# Tuning a minibinder for a bacterial nucleotidyltransferase

The binder covers a mostly helical surface of a bacterial nucleotidyltransferase, where a few hydrophobic side chains lie among many charged and polar ones. It is a 66-residue minibinder with two helices joined by a loop.

Target sequence: MIIDITPLEKAVARLREGLIRYQQDTADTQIRDGLIQRFEFTYELSHKLLRRWLAATAASPDAIHALTFQDLIRVGNEQGLLRGDWTAWRSYREMRARTSHTYDEDTALQVVAGIPAFLNEAEYLYGKLAERLR

Starting binder: EAAAFFGSSADLRDMLDFAIWAFNEYAKLNSDDDGGDDDDEDREFLQWLRTSIVEYMRAEAERQQQ

In silico complex, binder last:
């Protein structure tokens, strides 16, 4: 089984860097938009790699590809790959959905407030995948 | 010089650099052997990244002309 998780490692590092930079200058809207951009990519990459890993290790990969997002999170939790449960991941999905359109300042502030928790989750997922691939 | 093109704001350069990097990394994942129902969502996400790159470049060019 060959799954390249290096992009997730780099995405998590870039997301952490963006968060630190935002915390030093929370009035700069370009820094804030860059942080949100890094969240969007890291979220999509986390979702894609989780599904690929579960499919590659499942008896029926087609069954994994057919799972709803909620059931994918449930399976990921059962296998110890995810720290947060459905309540946490539902909030991350809502953050991602709110950034899929033009967003106002209130939306941006609400999304960035949730990024620290998501960063911890993405770091956890990377660490668990790295353990499994050793 | 080259900084005047894209570096008049370090933040815009950082956003552009990240978008280019992200586009290339996500495209590599799709080029492996991951066919299936995700292709339309992946295509839409890659197109979103590509559009962001073009928009950042256009905004920087307009700012340089002012």
């Amino acid at each position: 089984m060959i799954i390249d998780i290096t992009p997730l490692e780099k995405a998590v590092a870039r997301l952490r860097e963006g968060l630190i930079r935002y915390q030093q200058d929370t009035a700069d809207t370009q820094i804030r938009d860059g942080l949100i951009q890094r969240f969007e990519f890291t979220y999509e990459l986390s979702h894609k790699l989780l599904r690929r890993w579960l499919a590659a290790t499942a008896a029926s990969p087609d069954a994994i590809h057919a799972l709803t997002f909620q059931d994918l999170i449930r399976v990921g939790n059962e296998q110890g790959l995810l720290r947060g449960d459905w309540t946490a991941w539902r909030s991350y999905r809502e953050m991602r959905a709110r950034t899929s359109h033009t967003y106002d300042e209130d939306t941006a502030l609400q999304v960035v407030a949730g990024i620290p928790a998501f960063l911890n989750e993405a770091e956890y997922l990377y660490g668990k995948l790295a353990e499994r691939l050793r | 010089e080259a900084a005047a093109f894209f570096g008049s704001s370090a933040d815009l350069r950082d956003m552009l650099d990240f978008a280019i990097w992200a586009f290339n990394e996500y495209a590599k994942l799709n080029s492996d052997d991951d066919g299936g129902d995700d292709d339309d969502e992946d295509r839409e996400f890659l197109q979103w990244l590509r559009t962001s790159i073009v928009e950042y470049m256009r905004a920087e060019a307009e700012r340089q002309q002012q």

All structures and outcomes here come from computation, not experiment. Each mutant is built on the incumbent, the best design so far, and compared with it. Numbered positions are the binder's, while names such as F41 always belong to the target.

## 1. Positions 18 and 29

What do F to Y at position 18 and L to Q at position 29 do to predicted affinity? They reduce it. In the incumbent's first helix, the phenylalanine packs against R14, Q37, R38 and F41, and the leucine against K48. Both replacements are more polar, but the mutant has no reliable pose to explain the loss.

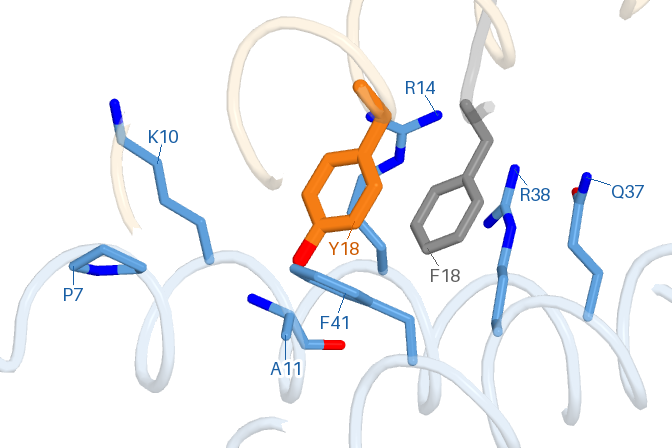
F to Y at position 18, overlaid on the earlier pose near R14, Q37, R38 and F41, with the old side chain gray, the new orange and target residues blue. Dashes in these pictures mark polar contacts in a single prediction; some don't hold up in repeat predictions, and the text doesn't count them.

## 2. Positions 18 and 56

Do F to E at position 18 and Y to Q at position 56 make the binder less effective? Yes, less effective in the model. Two rings go: one against F41, and one on the second helix that grazes Q37. Glutamate could in principle pair with R14 or R38, but no dependable pose emerges.

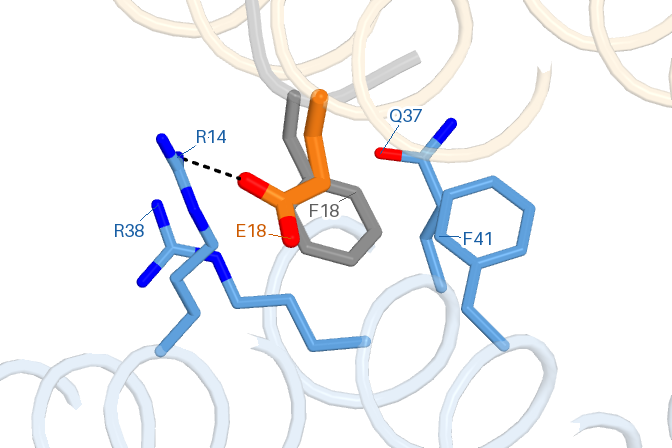
F to E at position 18, with R14, Q37, R38 and F41.

## 3. Positions 22 and 34

Are A to K at position 22 and D to Y at position 34 likely to make the binder stickier? No, it is predicted to be less sticky. Lysine puts bulk and charge where alanine meets F41, and tyrosine cannot reproduce the loop aspartate's salt bridge to K48. Either could hurt, though the pose is uncertain.

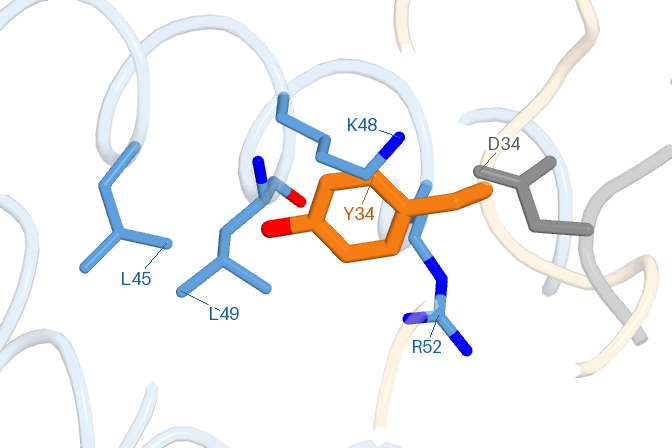
D to Y at position 34, overlaid on the earlier pose near K48 and R52.

## 4. Positions 11 and 15

Is the mutant with D to L at position 11 and M to R at position 15 a worse binder? No, it is predicted to be better, and becomes the incumbent. Leucine gives up a salt bridge to R21 but removes a negative charge beside D28, packing on Q30 as well as I31. Arginine keeps methionine's contacts with D33 and G34, and its backbone hydrogen-bonds to Q37.

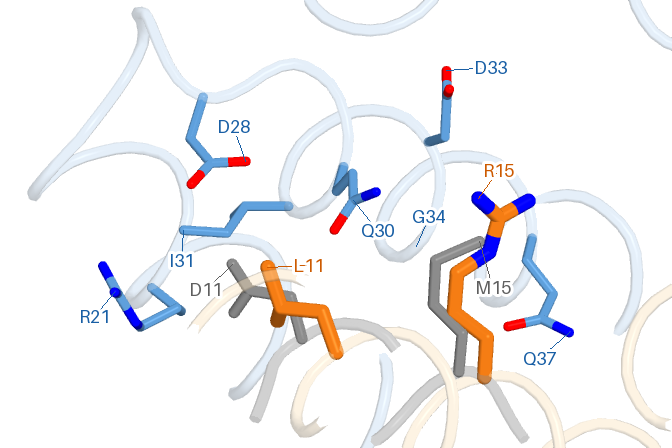
D to L at position 11 and M to R at position 15, with D28, Q30, I31, D33 and Q37.

## 5. Positions 7, 26 and 30

How do G to K at position 7, Y to W at position 26 and N to A at position 30 affect affinity? They raise it greatly in the prediction, and all three are kept. Where glycine made no lasting contact, lysine forms salt bridges with D25 and D28, despite nearby R21. The larger tryptophan adds L45 to tyrosine's contacts with F41, E44 and K48. Alanine gives up a hydrogen bond to K48 and only brushes R52. The credit cannot be divided.

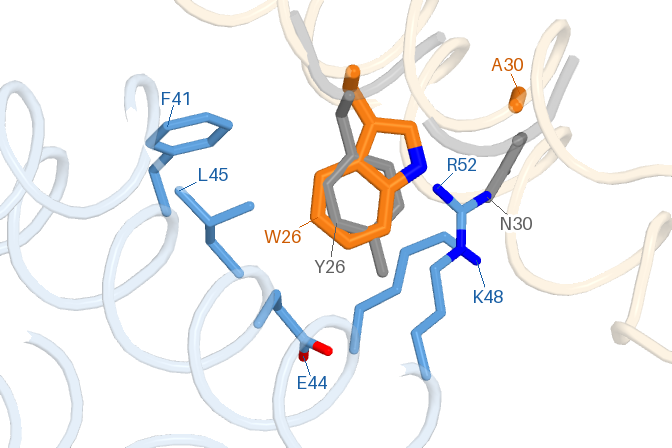
Y to W at position 26 and N to A at position 30, with F41, L45, K48 and R52.

## 6. Positions 42 and 45

Do D to P at position 42 and F to R at position 45 weaken binding? Yes, according to the model. Proline removes a salt bridge to K48 and may strain the second helix. Arginine keeps phenylalanine's contact with E44 but loses F41 and brings positive charge close to R96.

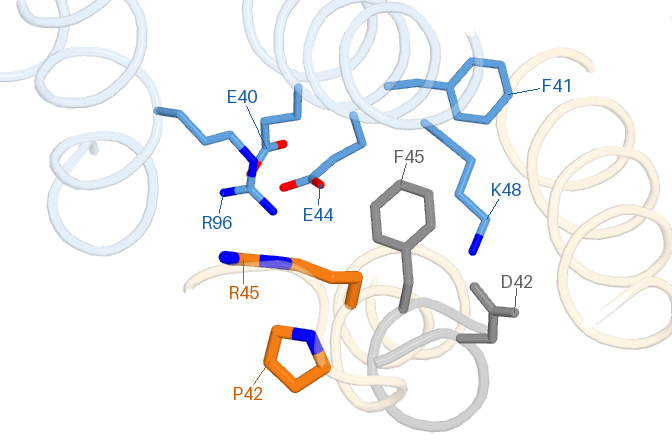
D to P at position 42 and F to R at position 45, with F41, E44, K48 and R96.

## 7. Positions 21 and 26

Should W to F at position 21 and W to E at position 26 make the binder stickier? No, it is expected to be far less sticky. The first tryptophan covers K10, A11, R14 and F41, and the second spans F41, E44, L45 and K48. Smaller side chains may cover less, and E44 could repel glutamate, but there is no trustworthy pose to check.

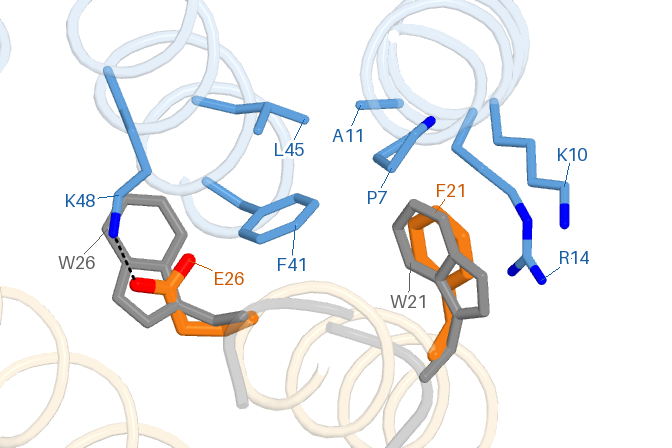
W to F at position 21 and W to E at position 26, with K10, R14, F41, L45 and K48.

## 8. Positions 17 and 18

Does the mutant with D to E at position 17 and F to H at position 18 bind worse? Yes, far worse in the prediction. Neither acid at position 17 holds a target contact. Histidine still packs on R14, Q37 and R38 and hydrogen-bonds to Q37, but loses F41. These modest shifts do not clearly explain so large a drop.

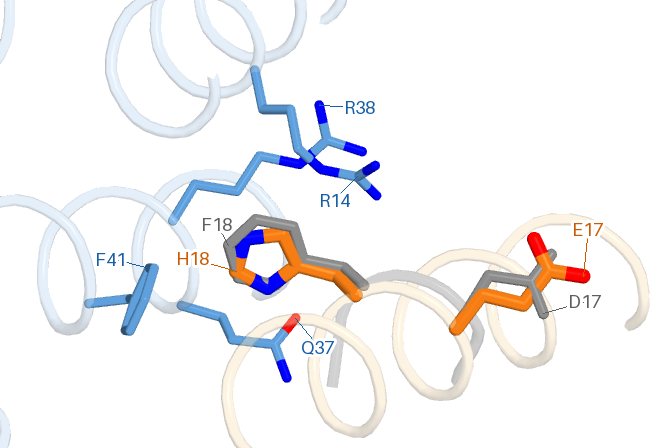
D to E at position 17 and F to H at position 18, with R14, Q37, R38 and F41.

## 9. Positions 11, 15 and 36

What happens to affinity with L to N at position 11, R to M at position 15 and G to P at position 36? Predicted affinity falls sharply. Asparagine trades packing on Q30 and I31 for a hydrogen bond to D28, plausibly a poor exchange. Methionine rests on D33 and G34 without the backbone bond to Q37. Proline stiffens the loop and loses a faint contact with H65.

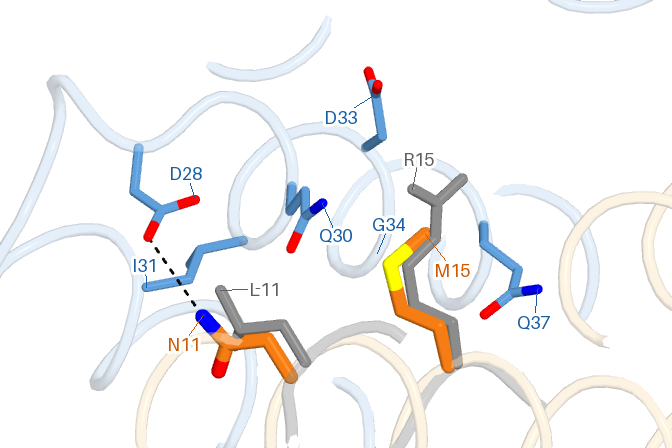
L to N at position 11 and R to M at position 15, with D28, Q30, I31 and Q37.

## 10. Positions 18, 25 and 45

Do F to V at position 18, E to K at position 25 and F to W at position 45 leave the binder less effective? Yes, far less in the model. Together they shrink one side chain on F41, enlarge another and reverse a charge beside P7. The pose is too uncertain to show which matters.

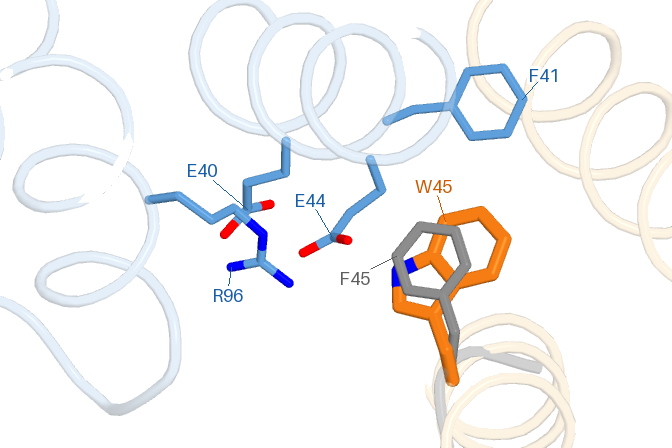
F to W at position 45, overlaid on the earlier pose near E40, F41, E44 and R96.

## 11. Positions 25 and 38

Are E to V at position 25 and D to E at position 38 likely to tighten binding? Yes, tighter binding is predicted, and both are kept. Valine retains P7 and adds F41, nonpolar partners that plausibly suit it better than they suit an acid. The longer glutamate at position 38 hydrogen-bonds to H65, where aspartate held no contact. Salt bridges also appear from position 32 to R52 and position 41 to R51.

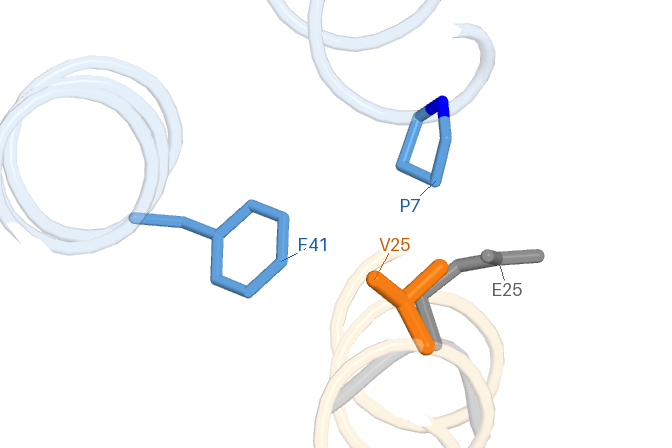
E to V at position 25, with P7 and F41.

## 12. Positions 26 and 56

Is the mutant with W to S at position 26 and Y to L at position 56 a worse binder? No, it is predicted to be about equivalent, so the incumbent stays. Serine only skims F41, giving up tryptophan's broad packing, while leucine grazes Q37 as tyrosine did. The bridges to R51 and R52 also go. New hydrogen bonds from positions 12 and 15 to Q30 may compensate.

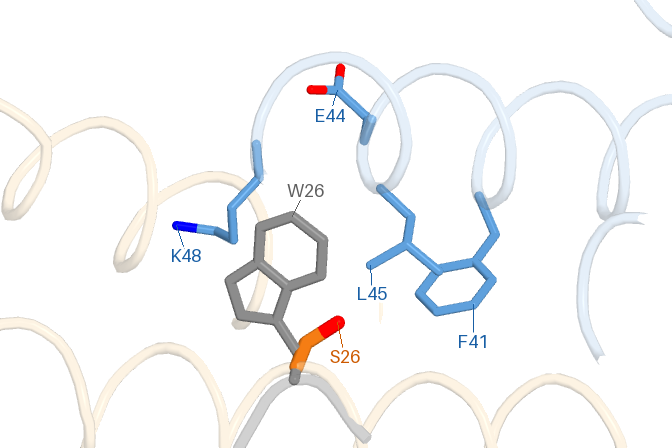
W to S at position 26, with F41, E44, L45 and K48.

## 13. Positions 18 and 45

What do F to D at position 18 and F to E at position 45 do to affinity? They leave it about the same in the model, and neither is kept. Both positions lose F41, and glutamate sits near the like charge of E44. Aspartate, however, forms salt bridges with R14 and R38, which may offset those costs.

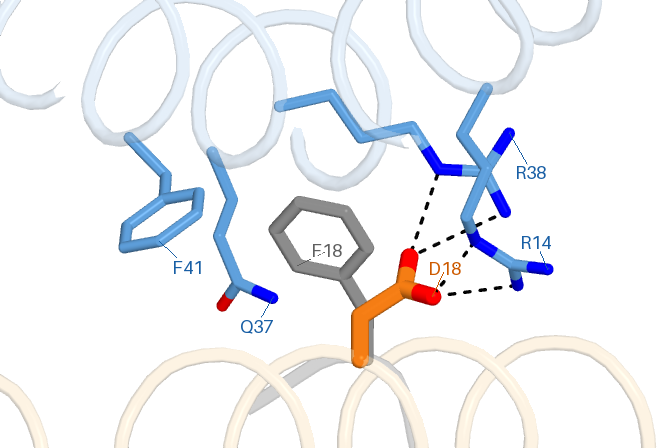
F to D at position 18, with R14, Q37, R38 and F41.

## 14. Positions 18, 21 and 26

Do F to Q at position 18 and W to Y at positions 21 and 26 make the binder less effective? Yes, by prediction. Glutamine hydrogen-bonds to Q37 and R38 but leaves R14 and F41. Position 21 keeps only F41, and position 26 only E44 and K48. The bridges to R51 and R52 vanish too, so the loss may be cumulative.

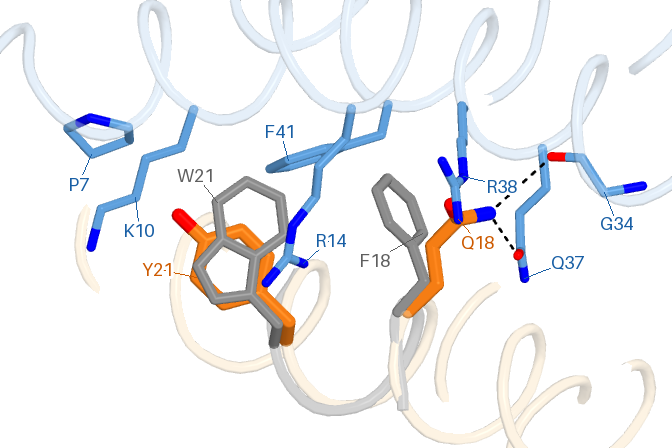
F to Q at position 18 and W to Y at position 21, with K10, R14, Q37, R38 and F41.

## 15. Positions 11, 12 and 38

Will L to M at positions 11 and 12 and E to R at position 38 make the binder stickier? No, it is modelled as less sticky. The methionines repeat the leucines' contacts around Q30 and I31. Arginine hydrogen-bonds to the H65 backbone but presses against R51, which loses its bridge to position 41. Charge repulsion is a plausible cause.

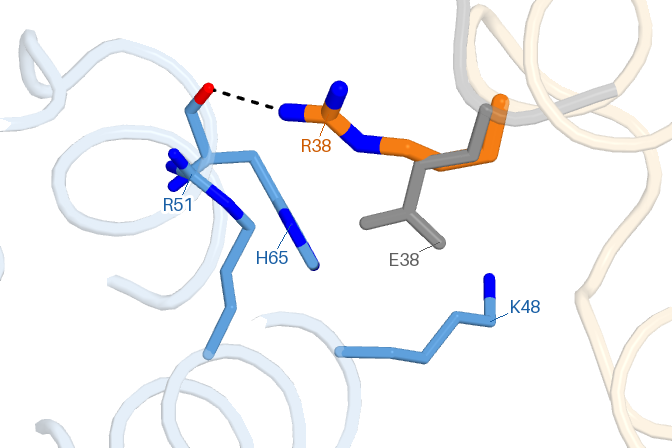
E to R at position 38, with K48, R51 and H65.

## 16. Positions 18 and 32

Does the mutant with F to H at position 18 and D to E at position 32 bind worse? No, it is predicted to bind better, and takes over as incumbent. Histidine loses R14 but packs on Q37, R38 and, unlike in mutant 8, F41. Glutamate preserves the bridge to R52, and position 15 gains hydrogen bonds to Q30. Histidine's opposite outcomes suggest that its surroundings matter.

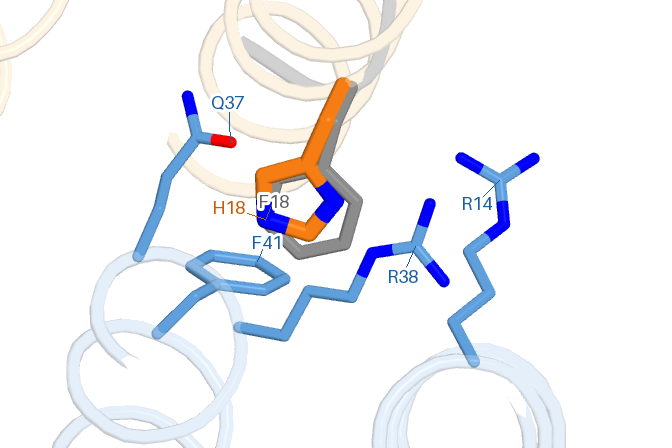
F to H at position 18, with R14, Q37, R38 and F41.

## 17. Positions 35 and 56

How do G to Y at position 35 and Y to L at position 56 affect affinity? Predicted affinity is about unchanged, and neither is kept. Where the loop glycine had no steady partner, tyrosine hydrogen-bonds to D62 and packs on H65. Leucine again just grazes Q37. Position 15 loses some contact with Q30 and Q37, perhaps cancelling the gain.

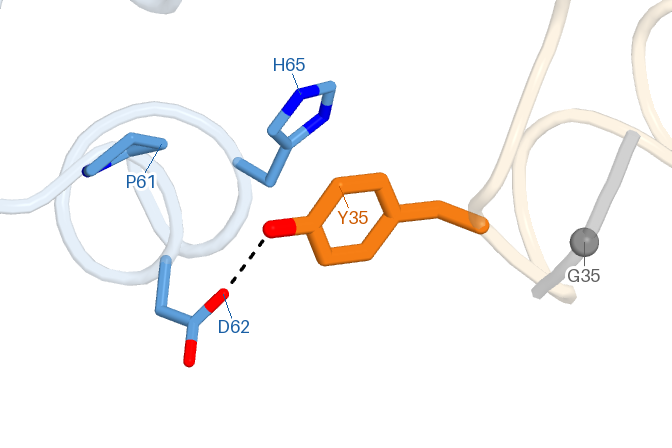
G to Y at position 35, with P61, D62 and H65.

## What this target wants

The best design is mutant 16, which also carries the changes from mutants 4, 5 and 11. It has a confidently modelled interface and is predicted to bind far better than the start.

Final binder: EAAAFFKSSALLRDRLDHAIWAFNVWAKLASEDDGGDEDDEDREFLQWLRTSIVEYMRAEAERQQQ

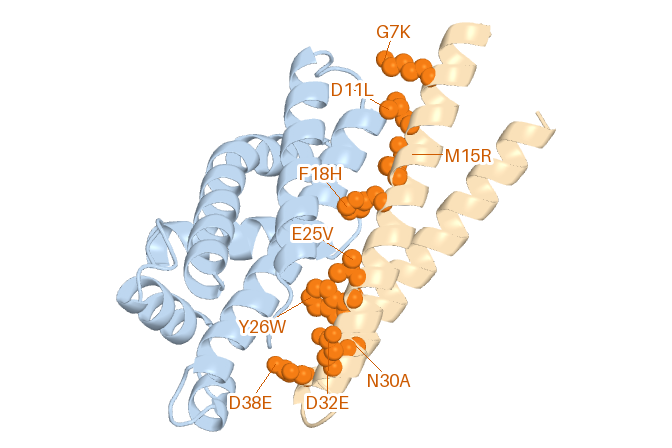
The final complex, with the target pale blue, the binder pale orange and side chains that differ from the start as orange spheres.

The predictions favor a largely hydrophobic cluster around F41: tryptophan at positions 21 and 26, alanine at 22, valine at 25 and phenylalanine at 45. Both mutants that replace the tryptophan at position 21 fare worse, while positions 26 and 45 each tolerate a polar residue in one combination. Position 18 depends on context, with histidine in the best design and aspartate a possible alternative facing R14 and R38.

Around that cluster, the predictions favor lysine at position 7 for D25 and D28, leucine at 11 for Q30 and I31, and arginine at 15 for Q30 and Q37. Acids at positions 32, 33 and 42 meet K48 and R52, and glutamate suits position 38 near H65.

They discourage positive charge beside R51 or R96, lysine at position 22, proline at 36 or 42, and shrinking both tryptophans at once. Because every mutant combines changes, these preferences are inferred from groups and not isolated residue by residue.